User: What surface does this minibinder cover on its target, a WYL domain-containing protein from Actinomycetes?

Target: MRDIASTGWRVHARVTVLAPAETVIARINPAVGVVEAIDADSCALLTGADALETIAIYLSMLMMDFRVDSPPELVDHIRTLARRYTEALPPDEV

Starting binder: SPEEERAAYQAEFAEVFRQIDSLFVQMREAEERGDDAEYRRLYRQLQEKLARMFDLWGRILAN

Structure prediction before any mutation:
Amino acid sequence: MRDIASTGWRVHARVTVLAPAETVIARINPAVGVVEAIDADSCALLTGADALETIAIYLSMLMMDFRVDSPPELVDHIRTLARRYTEALPPDEV
Amino acid sequence: SPEEERAAYQAEFAEVFRQIDSLFVQMREAEERGDDAEYRRLYRQLQEKLARMFDLWGRILAN
Repeated sequence: MRDIASTGWRVHARVTVLAPAETVIARINPAVGVVEAIDADSCALLTGADALETIAIYLSMLMMDFRVDSPPELVDHIRTLARRYTEALPPDEV
Repeated sequence: SPEEERAAYQAEFAEVFRQIDSLFVQMREAEERGDDAEYRRLYRQLQEKLARMFDLWGRILAN
């Protein structure tokens, strides 16, 4: 997926967002992604960037539940972020 | 108009988004060659661009 503004992205990502397509369309910038409905409660966000960090920030701004479908390096990046956030939590009852 | 204002914020958001993406690439390159001074310079620019991007996002959602 090439970006709409003709810049060449190195990373192309497909992300399933657990929200209706119209809700996601209302929040995203069309220059950075395209939304395709899957069903009434979920959609595919097709986006990209040259750096994985850029994509991760954009996904965080959605404030919605999502699942990265591809590419594997974005999945790995998200796993790293999840570990960092989990480790940032205070210990329970300790 | 609200529509024109939102469109202007969206256009600036797209530009800032591209700038942030470029800064991440440049920071990776600086890190790989051990150029700590360049990395710190880029990191300060990244912080400024991130702040602007979050402000634009908030304005877009409010409209």

Expert: Its two helices cover a patch formed by the target's helical residues E53, T54, I57, Y58 and M61, the adjoining A49 to A51 segment, and the stretch from R27 to V32. All structures and outcomes here are computed rather than measured, reflecting how a model judges each variant's interface. Each variant is compared with the parent, the best design so far.

User: What do I20V, F54Q and W57Y do together?

Expert: This variant ranks better and becomes the parent. On the binder's second helix, Y57 keeps tryptophan's contacts with target R27 and M61 and adds hydrogen bonds to their backbones. Binder Q54 loses most of phenylalanine's contact with target M61, while V20, like isoleucine, only grazes target T54. The hydrogen bonds may explain the gain, but no replacement is isolated.

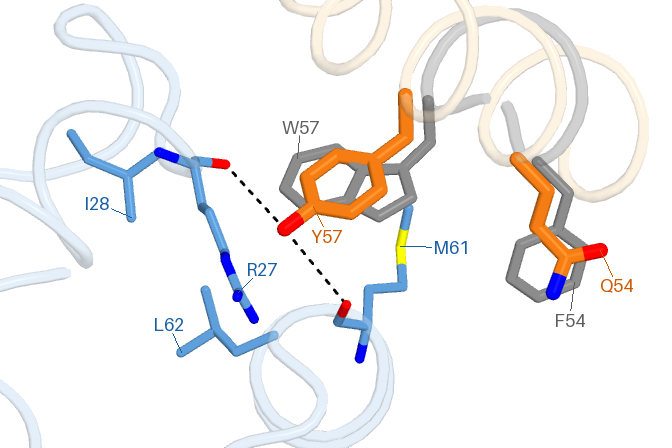
W57Y and F54Q beside target R27 and M61, with old side chains gray, new ones orange and target residues blue. These views use one predicted model apiece and draw its polar contacts as dashes; the text follows the consensus of the predictions, so the two can differ.

User: What about F17V, R28E and Q54D?

Expert: They are predicted to weaken binding greatly. On the first helix, F17 lies against target V32, T54 and Y58, whereas valine reaches only Y58. Reversing the charge of binder R28 removes its salt bridge to target E53, and binder D54 loses a faint contact with target M61. Hydrogen bonds to target A26 and N29 also disappear.

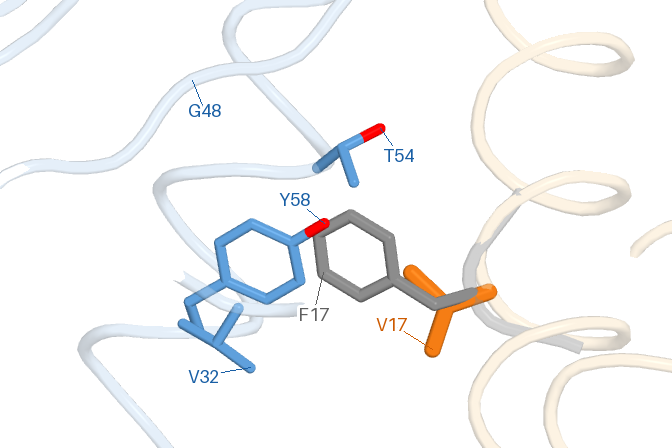
F17V among target V32, T54 and Y58.

User: And R6Q, D21A and L61P?

Expert: The variant ranks far worse, and the model cannot place it reliably. In the parent, binder R6 hydrogen-bonds to target A26's backbone, and binder L61 rests on target R27. Binder D21 hydrogen-bonds to target T54 and the backbone of D50 and A51. Alanine's side chain cannot do that, which is one plausible cause.

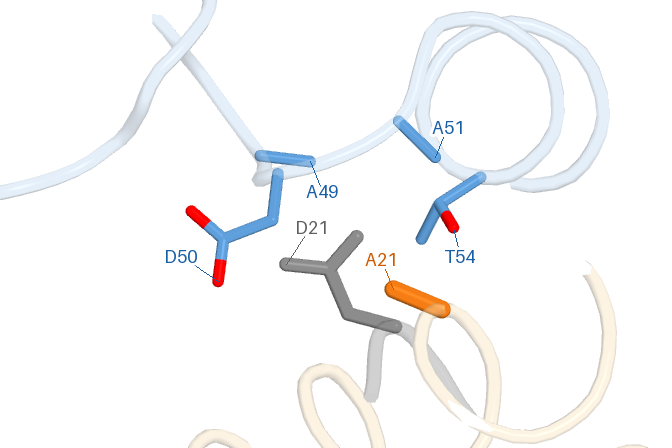
D21A beside target D50, A51 and T54.

User: How do Q10L, D21F and Q54M fare?

Expert: They come out far behind in the prediction, with no dependable arrangement of the complex. All three replace polar groups with hydrophobic ones, probably sacrificing the side-chain hydrogen bonds from binder Q10 to target N29 and from binder D21 to the region around target D50.

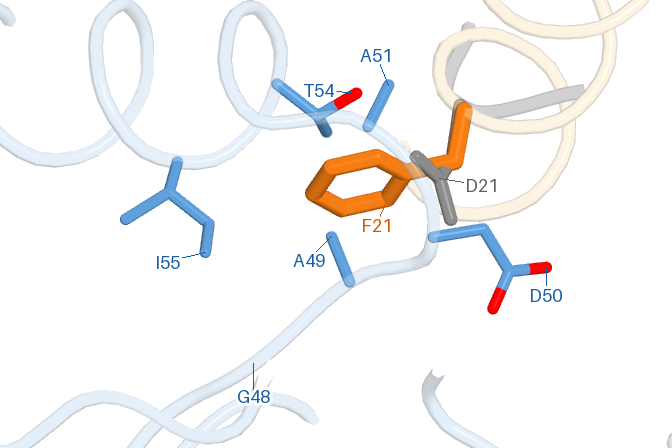
D21F laid onto the parent's pose, near target D50, A51 and T54.

User: What happens with D21E and R28Y?

Expert: The pair is expected to hurt badly, and the binder's position becomes uncertain. Glutamate keeps the charge of binder D21 but may be too long for its hydrogen bonds. Tyrosine cannot reproduce arginine's salt bridge with target E53. Either replacement could be responsible.

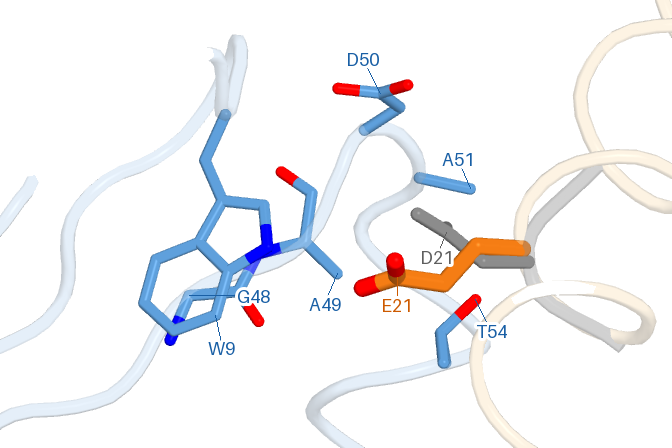
D21E superimposed on the parent's pose, beside target D50, A51 and T54.

User: And F24Y alone?

Expert: It is predicted to strengthen binding and is carried forward. Either ring on the first helix sits against target A51, E53, T54 and I57. A hydroxyl may suit this partly polar patch, but no new hydrogen bond appears, and binder R6 loses its bond to target A26. The contacts leave the gain unexplained.

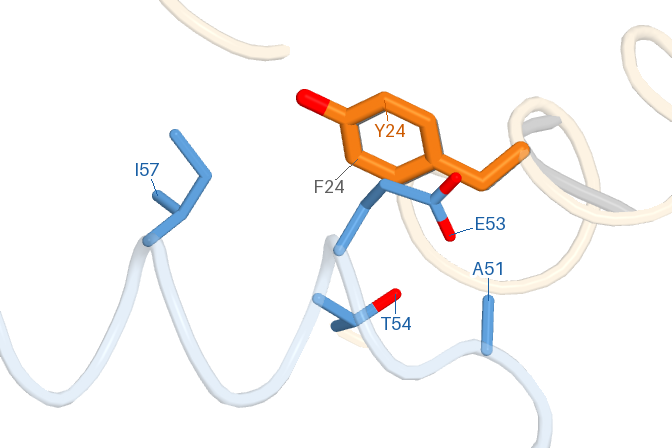
F24Y against target A51, E53, T54 and I57.

User: What do R28W and Q54V do?

Expert: They are predicted to destabilize the complex severely. In this parent, binder R28 lies near the similarly charged target R10, yet tryptophan finds no lasting contact in its place. Binder V54, like glutamine, only brushes target M61. The binder shifts, losing the hydrogen bonds from its Q10 side chain to target N29 and from its Y57 to target R27's backbone.

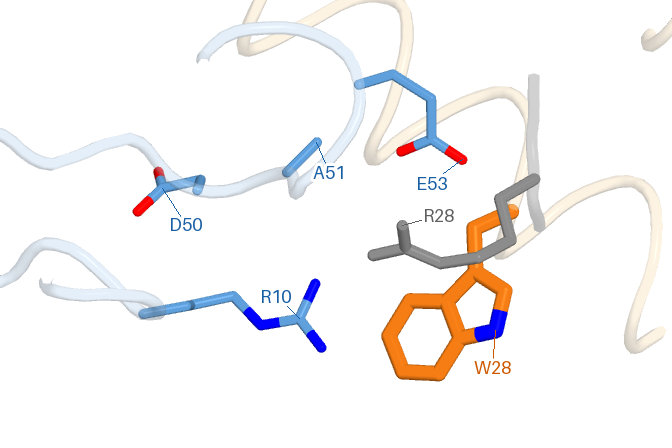
R28W near target R10 and E53.

User: How about R18D with R28Y?

Expert: This variant ranks far worse and has no trustworthy placement. Binder R18 has no stable target partner in the parent, and R28 is near target R10. Replacing both makes the binder more negative, which may be unfavorable opposite target D50 and E53.

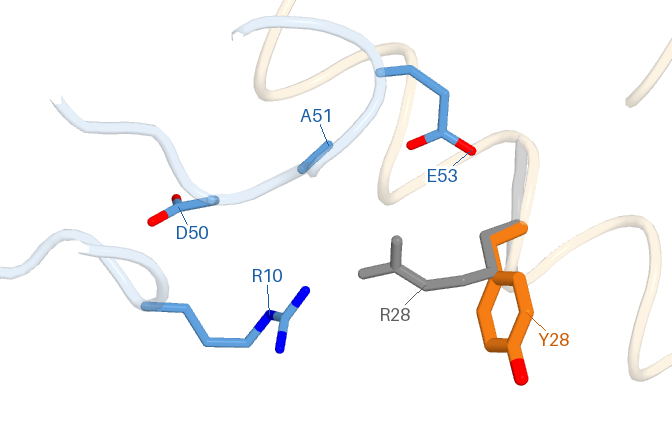
R28Y overlaid on the parent's pose, near target R10, D50 and E53.

User: And F17N with R18G?

Expert: The prediction puts them far behind, without settling where the binder sits. Asparagine removes the ring that covers target V32, T54 and Y58. Binder R18 has no regular contact to lose, but flexible glycine could loosen the first helix.

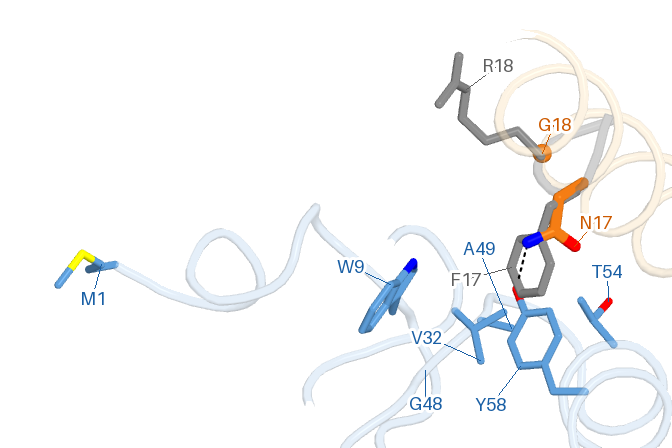
F17N and R18G with target W9, V32, T54 and Y58.

User: What about R18W with R28Y?

Expert: Predicted binding is much weaker. Two aromatic rings replace arginines that have no steady favorable contact in the parent, and the new complex is too uncertain to explain why this hurts. Every variant containing R28Y has fared badly, though always alongside another replacement.

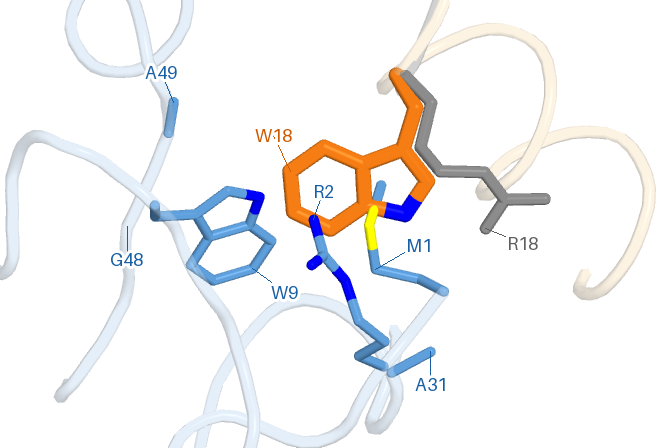
R18W laid onto the parent's pose, near target W9, A31 and G48.

User: What do E15I and L61P do?

Expert: They come out ahead in the prediction and join the parent. Binder position 15 makes no sustained contact before or after. In the binder's terminal loop, proline only skims target A26 and R27, where leucine rests against R27. Contacts from binder Q10 to target N29 and binder F13 to target M61 are lost, so the contacts do not explain the gain. Proline's acceptance here suggests that the earlier setback involving L61P owes more to D21A or R6Q.

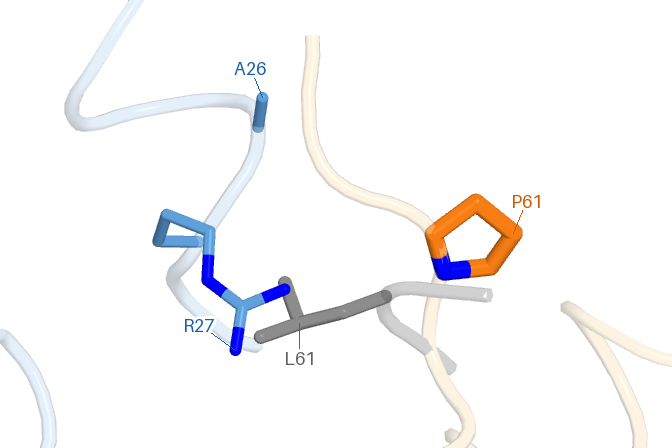
L61P beside target A26 and R27.

User: And E32D with G58D?

Expert: The pair is expected to help, and both are kept. Neither position, one on each binder helix, engages the target consistently before or after. Binder Q10 regains its side-chain hydrogen bond and packing with target N29, while binder L50 loses contact with target I57. The benefit may be indirect.

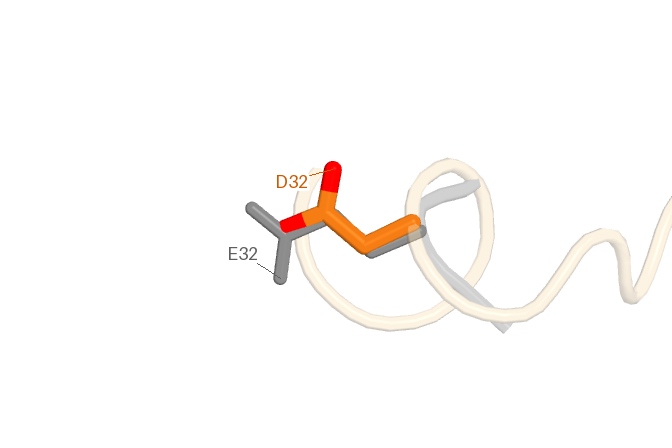
E32D, with no target residue close enough to draw.

User: How do V20N and R28A compare?

Expert: They rank far worse. In this parent, binder R28 again forms a salt bridge with target E53, which alanine removes. Binder N20 lightly meets target T54, as valine does, and also I57, perhaps a poor setting for an amide. Binder Y24 loses contact with target T54. New contacts from binder R18 to target W9 and G48, and a hydrogen bond from binder Y57 to target M61, apparently cannot compensate.

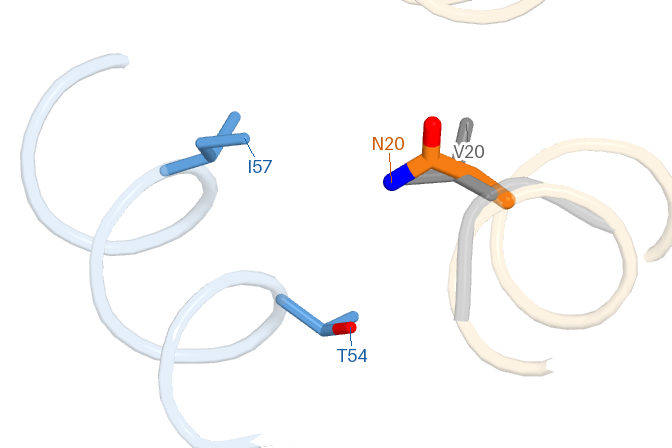
V20N near target T54 and I57.

User: What does Y57G do alone?

Expert: It is predicted to destabilize the complex greatly. Tyrosine lies against target R27 and M61 and hydrogen-bonds to R27, while glycine retains only a trace of contact with M61. Binder Q10 and Q54 also lose contacts, although F13 regains target M61. This single replacement shows that the prediction depends on the tyrosine, probably for both packing and hydrogen bonding, and glycine may also loosen the helix.

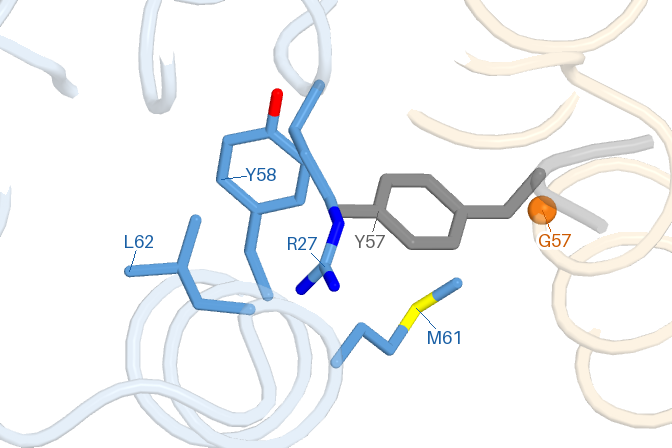
Y57G beside target R27, Y58, M61 and L62.

User: And R6K?

Expert: It ranks about the same, so the parent stays. Binder R6 now only grazes target A26, and lysine keeps the charge without that contact. Binder Q10 loses its side-chain hydrogen bond and packing with target N29, again suggesting that these are dispensable.

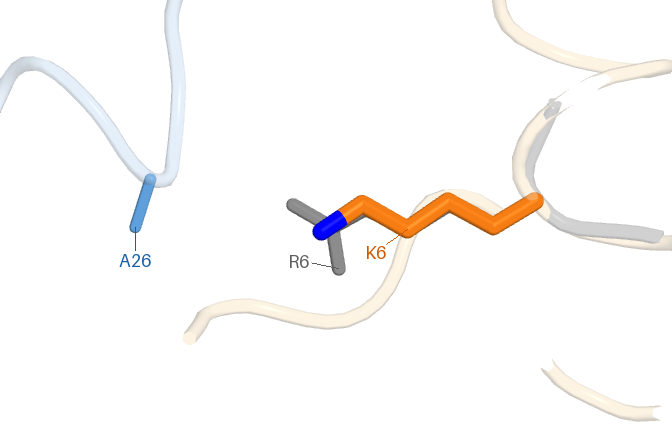
R6K near target A26.

User: What about F13L, F17L and Y57F?

Expert: Together they are expected to hurt substantially. Binder L13 loses target Y58 and scarcely reaches N29, while binder L17 keeps target Y58 but loses V32 and T54. Binder F57 contacts target R27, Y58, M61 and L62 but makes none of tyrosine's hydrogen bonds. The smaller side chains, the missing hydroxyl or both could be responsible.

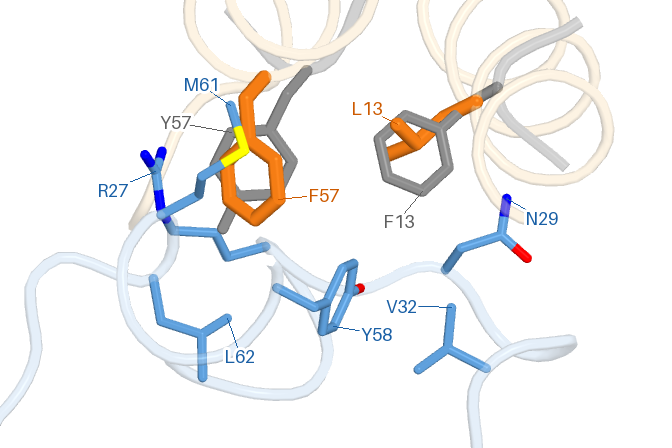
Y57F and F13L with target R27, N29, Y58 and M61.

User: And D21V with V25L?

Expert: This variant falls far behind in the prediction, with no reliable binding geometry. Valine cannot supply the side-chain hydrogen bonds of binder D21, and leucine may crowd the spot where binder V25 meets target D50.

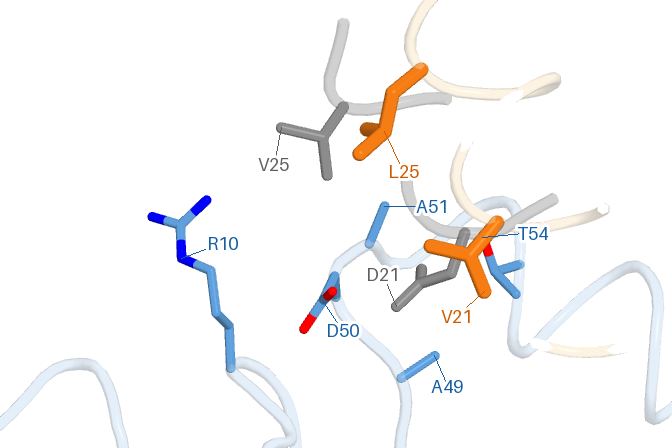
D21V and V25L beside target D50, A51 and T54.

User: Which design is best overall?

Expert: The one carrying E15I, I20V, F24Y, E32D, F54Q, W57Y, G58D and L61P. It ranks far better than the start, and its interface is confidently predicted.

Final binder: SPEEERAAYQAEFAIVFRQVDSLYVQMREAEDRGDDAEYRRLYRQLQEKLARMQDLYDRIPAN

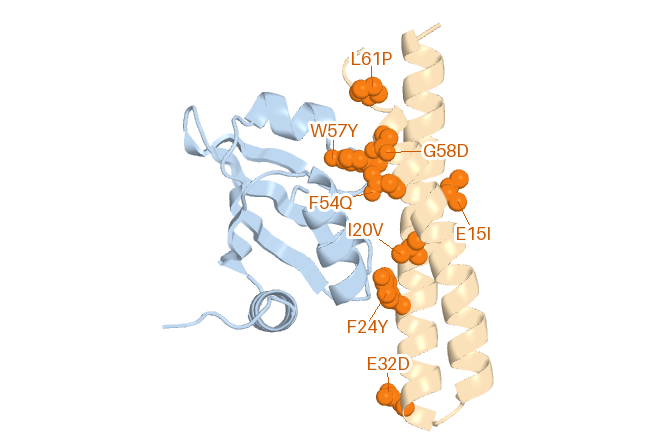
The final complex, with the target pale blue, the binder pale orange and side chains that differ from the start as orange spheres.

User: What does this target want from a binder?

Expert: The predictions favor aromatic rings along the binder's first helix: F13 against target N29 and Y58, F17 against target V32, T54 and Y58, and Y24 against target A51, E53 and T54. On the second helix they favor Y57, which packs against target R27 and M61 and hydrogen-bonds to R27. Only the two tyrosines are supported by single replacements.

They also favor a short, charged hydrogen-bond acceptor, binder D21, facing target T54 and the backbone of D50 and A51, despite D50's negative charge. Binder R28 offers a positive partner for target E53. Every variant replacing binder F17, D21 or R28 ranks far worse, though each includes other changes.

The predictions argue against shrinking the rings, lengthening D21 or making it nonpolar, and removing the charge of R28. They leave more freedom at peripheral binder positions such as 6, 15, 32, 58 and 61.